Side-chain choices in a nanobody against human RSPRY1

How can a binder cover greasy side chains without stranding the polar groups between them? This site on human RING finger and SPRY domain-containing protein 1 (RSPRY1) is built mostly from loops and strands, and it mixes aromatic and aliphatic patches with charged residues and exposed backbone. Every structure and change in binding described here is a computer's prediction, not a laboratory observation.

Target sequence: LFLKEGRQLTYEKVNLSSIRAMLNSNDVSEYLKISPHGLEARCDASSFESVRCTFCVDAGVWYYEVTVVTSGVMQIGWATRDSKFLNHEGYGIGDDEYSCAYDGCRQLIWYNARSKPHIHPCWKEGDTVGFLLDLNEKQMIFFLNGNQLPPEKQVFSSTVSGFFAAASFMSYQQCEFNFGAKPF

Starting nanobody: QVQLQESGGGLVQPGSSLRLSCAASGFTFSSYTMHWVRQAPGKGPEWVSSISDSGDSTNYATSVKGRFSISRDNPSKTLYLQMNSLRPEDSAVYYCARFELIYKPAYAFDYRGQGTQVTVSS

A model of the two together, with the target as the first chain:
Amino acid sequence: LFLKEGRQLTYEKVNLSSIRAMLNSNDVSEYLKISPHGLEARCDASSFESVRCTFCVDAGVWYYEVTVVTSGVMQIGWATRDSKFLNHEGYGIGDDEYSCAYDGCRQLIWYNARSKPHIHPCWKEGDTVGFLLDLNEKQMIFFLNGNQLPPEKQVFSSTVSGFFAAASFMSYQQCEFNFGAKPF
Amino acid sequence: QVQLQESGGGLVQPGSSLRLSCAASGFTFSSYTMHWVRQAPGKGPEWVSSISDSGDSTNYATSVKGRFSISRDNPSKTLYLQMNSLRPEDSAVYYCARFELIYKPAYAFDYRGQGTQVTVSS
């Protein structure tokens, strides 16, 4: 597994410091709350708030997980730098051609502001959602508690730059990210 | 031609109960997960609860868990929300929703009915 760090280029190295892999408080829409550790986000605003993580990946196979803290509407997945946070217009991750997102409340996969249903049940508090980005095969794979969906490939037709883990949150929604500091 | 019609709202005092209904037509109701969403004046939409197509799995927003109960009756194509121990912050227009093939992101809901107003005031 290859990890390319955000500001970057320094390491995860560390372990310990894999600390460089976290939500980016400098790449976030206006009202999203990010925890001091950088791994948990919560929206308490009426707008649809978004964030990208600190690391951008452009080669290899990458994986992260999210723990569902609240089971409402969130759109979580992968976005390039070109994806825009239009929080007051209701557009987030999965709502442009530069991003693709999993929505476990409404049972949808989002790409280019269009959705299609997926077969996972609605997510519940405590569920683990997995996000695989395979840049060798140009596919994204989503998992709910280890159960995978068919790969998503459409976002690769529009993109030539690297991807960040990214998410968007409706009011009162919250989740916790695991970029590898805890075992998968 | 999906149609959803909400009813059962009203003006009540804190601590009261109300039961909302949603009559569905124009689609195979028993095949879809259904949701309740609410929107207070000047605020964005807030997801409240969902129930699976068979009715055997339910989810609730943290703010209503333990007080609200979602249910459905597939033969009558009706979705319900039992709201107990109502609080002033529950005041909103309540909408039922089916979320499939949506062209608008979460913030801009495509409501199919007029909703039903719930007002909780002392």

Numbering is sequential along each chain and follows no antibody scheme. Each candidate makes substitutions in the baseline, the best nanobody so far, and is compared with it.

Q: What does K104N do in the binder's CDR3 loop?

A: It is predicted to be very harmful. Lys104 only grazes the target's Trp110, whereas Asn104 rests against it and forms a backbone hydrogen bond with the target's Ala113. Other contacts appear too, but the binder's Ile102 lets go of the target's Trp110 and Ser115, and the binder's Tyr103 leaves the target's Arg114. Disturbing these neighbours may cost more than asparagine gains.

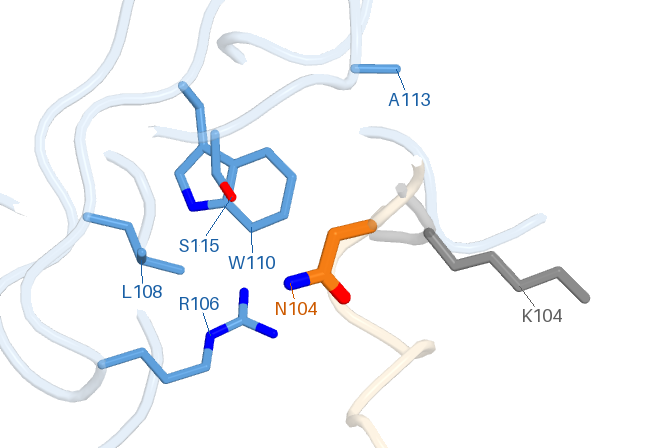
K104N, with the old side chain gray, the new one orange, and target residues including Trp110, Ala113 and Ser115 blue. Throughout, dashed lines are the polar contacts of just the one model drawn; a bond that most other predictions lack is treated as absent in the text.

Q: What about reversing the charge there, with K104E?

A: This candidate is expected to be a far weaker binder. It yields no reliable model of the complex, so contacts cannot explain the result, and the starting design remains the baseline.

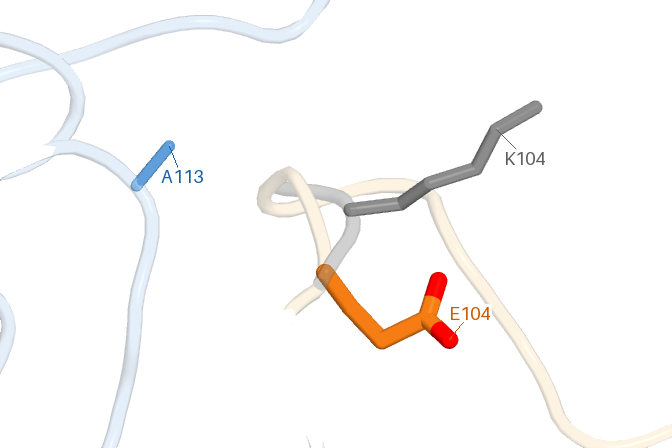
K104E beside the target's Ala113.

Q: And removing the side chain, with K104G?

A: Glycine outperforms lysine in silico and enters the baseline. The faint touch on the target's Trp110 gives way to a backbone hydrogen bond with its Ala113. Asparagine makes that bond too, so the bond alone is not the explanation. With no side chain to accommodate, glycine probably lets the loop reach the target without displacing its neighbours.

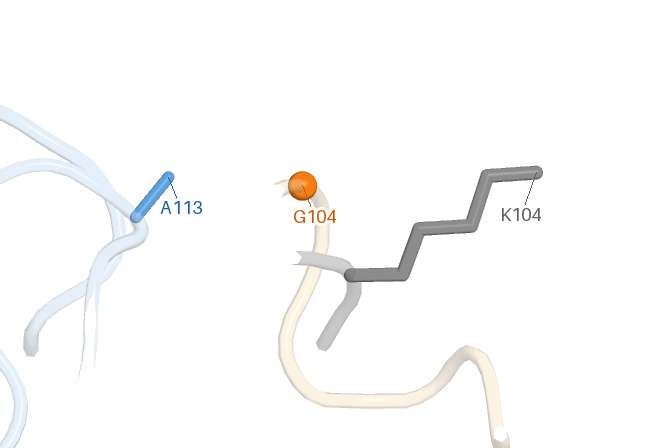
K104G with the target's Ala113.

Q: How does S57M fare in CDR2?

A: It underperforms badly in silico and is dropped. In the baseline, Ser57 hydrogen-bonds to the target's Lys124. Methionine is longer and has no hydroxyl, so crowding or loss of that bond could be responsible, but its modelled complex is too uncertain to say.

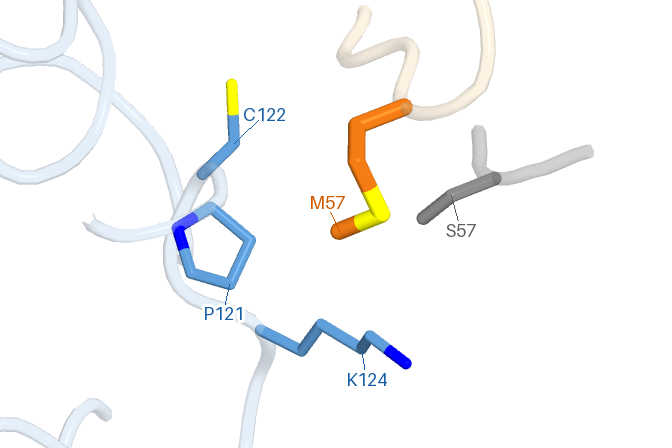
S57M near the target's Pro121, Cys122 and Lys124.

Q: What happens when L101D puts an acid in CDR3?

A: The substitution is predicted to be harmless but of no benefit, so leucine stays. Leu101 skims the target's Ser115, and Asp101 lightly brushes that residue, Lys116 and Pro117, without a salt bridge to the lysine. Additions elsewhere, including a hydrogen bond from the binder's Tyr103 to the target's Arg114, bring no net advantage.

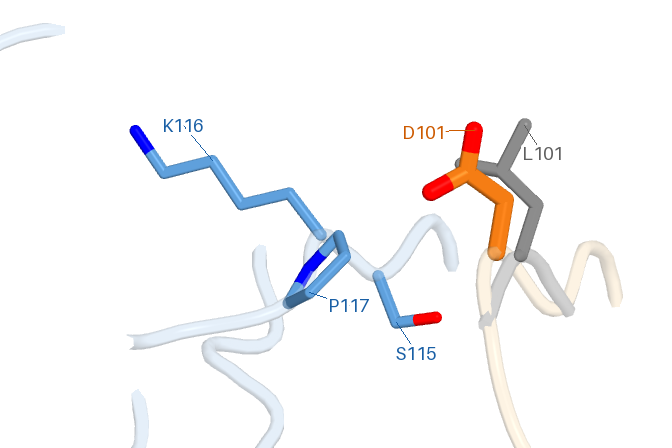
L101D alongside the target's Ser115, Lys116 and Pro117.

Q: What comes of exchanging one ring for another in CDR1, with H35F?

A: A much weaker binder is expected, and histidine is retained. His35 lies against the target's Cys105, while the phenylalanine candidate cannot be placed with confidence. The position may need the smaller size or the polarity of histidine.

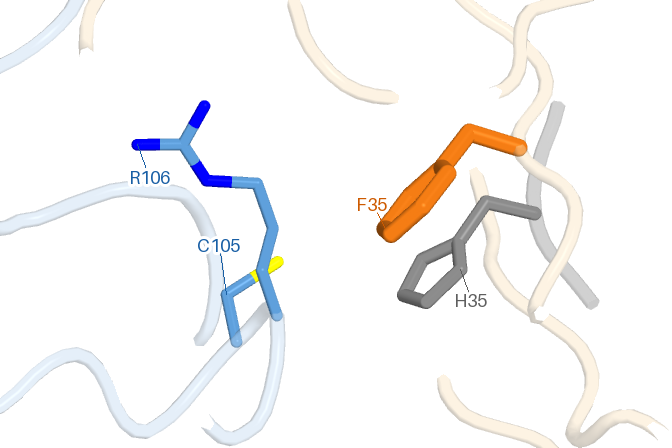
H35F with the target's Cys105 and Arg106.

Q: How does an aromatic ring do at position 101, with L101F?

A: It is predicted to be helpful and joins Gly104 in the baseline. Where leucine hardly reaches the target's Ser115, Phe101 settles against its Lys116 and Pro117. A flat ring plausibly suits the nonpolar surface offered by proline and the carbon chain of lysine, which aspartate only brushes.

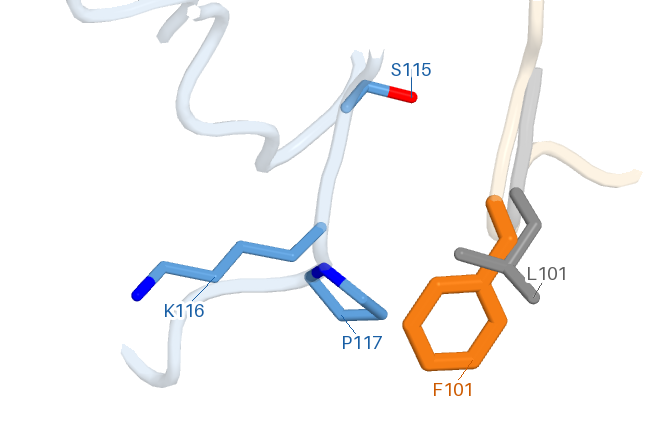
L101F next to the target's Ser115, Lys116 and Pro117.

Q: What is the effect of F99Y together with F101K?

A: The pair is predicted to be severely harmful and is set aside. In the baseline, Phe99 leans on the target's Arg106, and Phe101 on its Lys116 and Pro117. No dependable structure shows what replaces these contacts. An added hydroxyl might crowd the first site, or a positive charge might be repelled at the second, but neither substitution can be singled out.

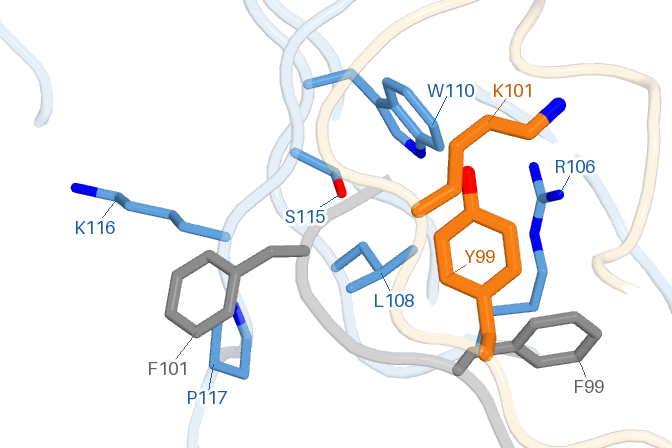
F99Y and F101K among target residues including Arg106, Leu108, Lys116 and Pro117.

Q: What follows when Y107N trades a CDR3 ring for a small amide?

A: Predicted binding is about the same, and the baseline stands. Tyr107 spreads across the target's Ser46, Ser47, Phe48, Gly90 and Met170, hydrogen-bonding to the backbone of Ser46 and Gly90. Asn107 merely grazes the target's Glu89 and Met170. Elsewhere the binder's Trp47 gains the target's Val73, while other contacts with the target's Trp110 and Met170 vanish. The contacts do not explain why so much loss costs so little.

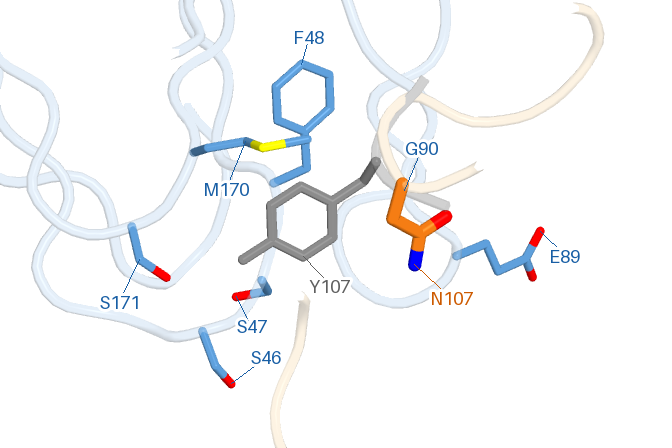
Y107N with target residues including Phe48, Glu89, Gly90 and Met170.

Q: How do leucines at both positions, F101L and Y107L, compare?

A: This candidate underperforms the baseline in silico and is not kept. Leu101 holds the target's Lys116 but not its Pro117. Leu107 retains the target's Phe48, Gly90 and Met170 but gives up Ser46 and Ser47. The binder's Ile102 also loses the target's Leu108, though a new hydrogen bond reaches the target's Ser115. Since L101F alone is predicted to help, undoing it probably contributes, while the share of Y107L is unclear.

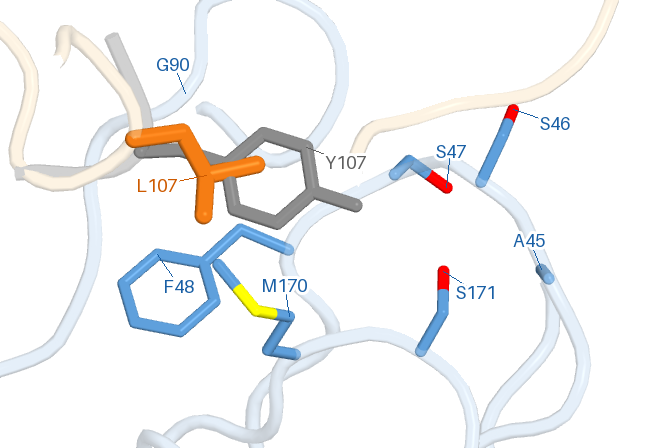
Y107L amid target residues including Ser46, Phe48, Gly90 and Met170.

Q: What do F99V and A106S do in combination?

A: The candidate is expected to be a stronger binder, and both substitutions pass into the baseline. Val99 keeps phenylalanine's contact with the target's Arg106 and adds its Leu108. Like alanine, Ser106 touches the target's Trp110 and bonds through its backbone to the target's Gly90 and Arg106, but it adds hydrogen bonds to the target's Gln75 and Asp95. A small hydroxyl seems well suited to satisfying these polar groups.

The backbone of the binder's Ala108 also gains a bond to the target's Arg106, although the binder's Phe101 loses its packing and Tyr107 its bond to the target's Ser46. Neither substitution is tested alone, so the credit belongs to the pair.

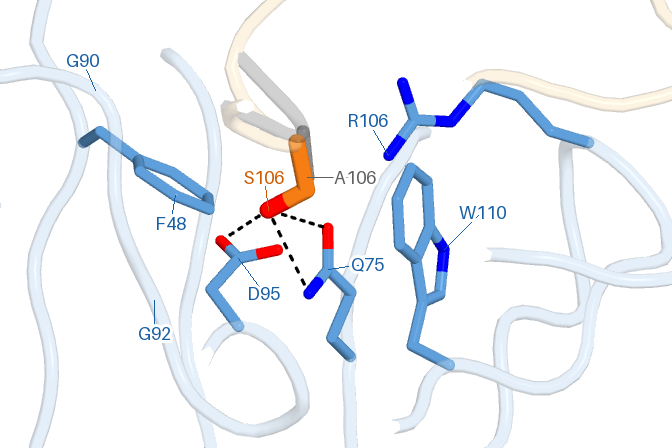
A106S surrounded by target residues including Gln75, Asp95, Arg106 and Trp110.

Q: What does V99E do, so close to the target's Arg106?

A: It is predicted to be highly harmful, so valine stays. Glu99 forms no salt bridge with the arginine. The nanobody sits differently, and valine's contacts with the target's Arg106 and Leu108 give way to a glancing touch on its Lys116. This spot apparently calls for nonpolar packing, and burying a carboxylate there may be too costly.

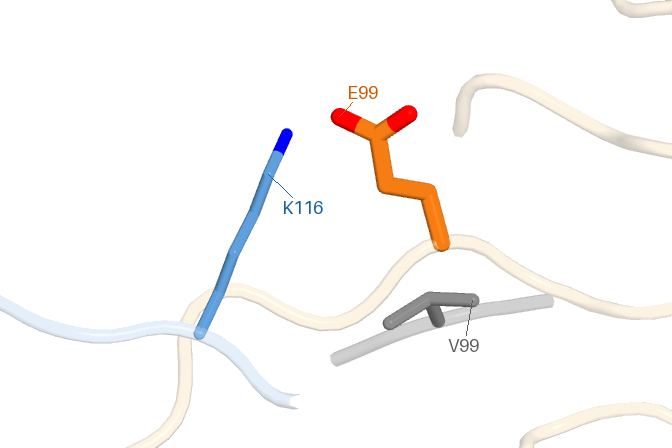
V99E and the target's Lys116, with the old binder laid onto the new pose.

Q: How does the loop respond to P105W with F109I?

A: The candidate underperforms by a wide margin in silico, leaving the baseline unchanged. Pro105 fits against the target's Gly90 and Tyr91, and Phe109 against its Val73, Arg106 and Met170. The altered nanobody has no trustworthy placement. Tryptophan may disrupt a turn shaped by proline, or isoleucine may cover less than the ring does, but the effects cannot be separated.

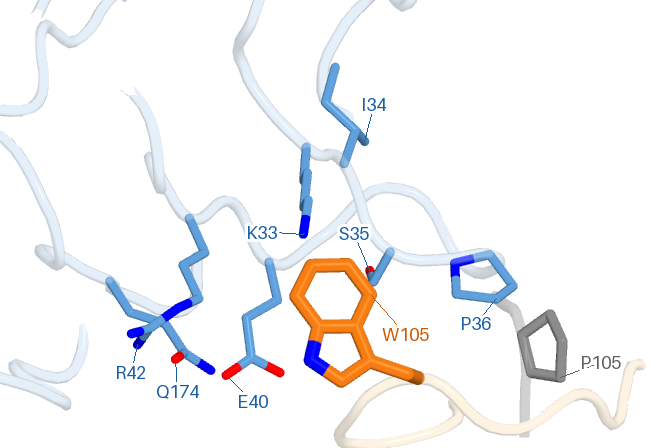
P105W with the old binder overlaid on the new pose, showing target residues including Lys33, Pro36 and Arg42.

Q: What about a longer amide at position 107, with Y107Q?

A: It is predicted to be neutral and is not carried forward. Gln107 preserves tyrosine's contacts with the target's Ser47, Phe48, Gly90 and Met170 and adds a hydrogen bond to the backbone of its Ser46. The binder's Phe101 also regains the target's Lys116 and Pro117. Together with Y107N, this suggests that the position does not require a ring.

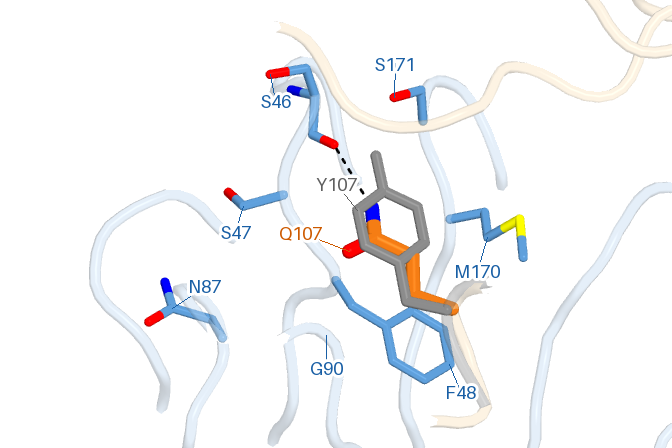
Y107Q with target residues including Ser46, Phe48, Gly90 and Met170.

The best design of the series carries F99V, L101F, K104G and A106S, and is expected to be a far stronger binder than the starting nanobody.

Its sequence: QVQLQESGGGLVQPGSSLRLSCAASGFTFSSYTMHWVRQAPGKGPEWVSSISDSGDSTNYATSVKGRFSISRDNPSKTLYLQMNSLRPEDSAVYYCARVEFIYGPSYAFDYRGQGTQVTVSS

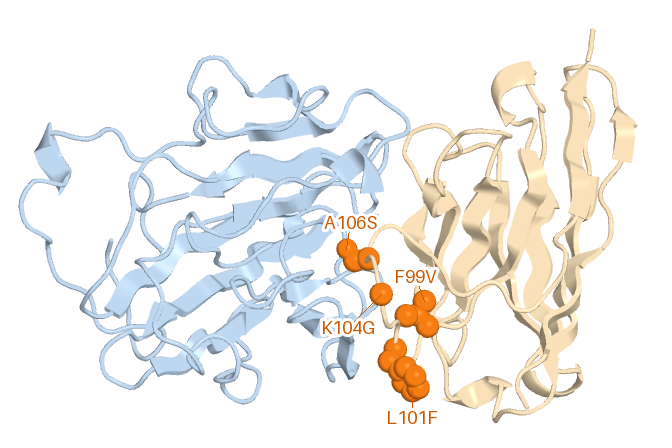
The whole final complex, with the target pale blue, the binder pale orange and the side chains that differ from the start as orange spheres.

Q: What does this target want from a binder?

A: The predictions favor a CDR3 that brings its backbone close to the target, with glycine at 104 meeting the target's Ala113. They favor nonpolar valine at 99, against the target's Arg106 and Leu108, paired with small, polar serine at 106, facing its Gln75 and Asp95. Phenylalanine is preferred at 101, though its contacts come and go between models, and 107 accepts tyrosine or an amide.

The binder's Ile102, Tyr103, Pro105 and Phe109 supply further packing. Outside CDR3, its Thr33, His35, Glu46, Trp47 and Asn59 extend the modelled interface, and its Lys65 forms a salt bridge with the target's Glu125.

The predictions argue against asparagine or glutamate at 104, glutamate at 99, methionine at 57 and phenylalanine at 35. They also disfavor the pairs F99Y with F101K, F101L with Y107L, and P105W with F109I. Despite the target's nearby lysines and arginines, none of the added acids improves predicted binding, so a close fit appears to matter more here than opposite charge.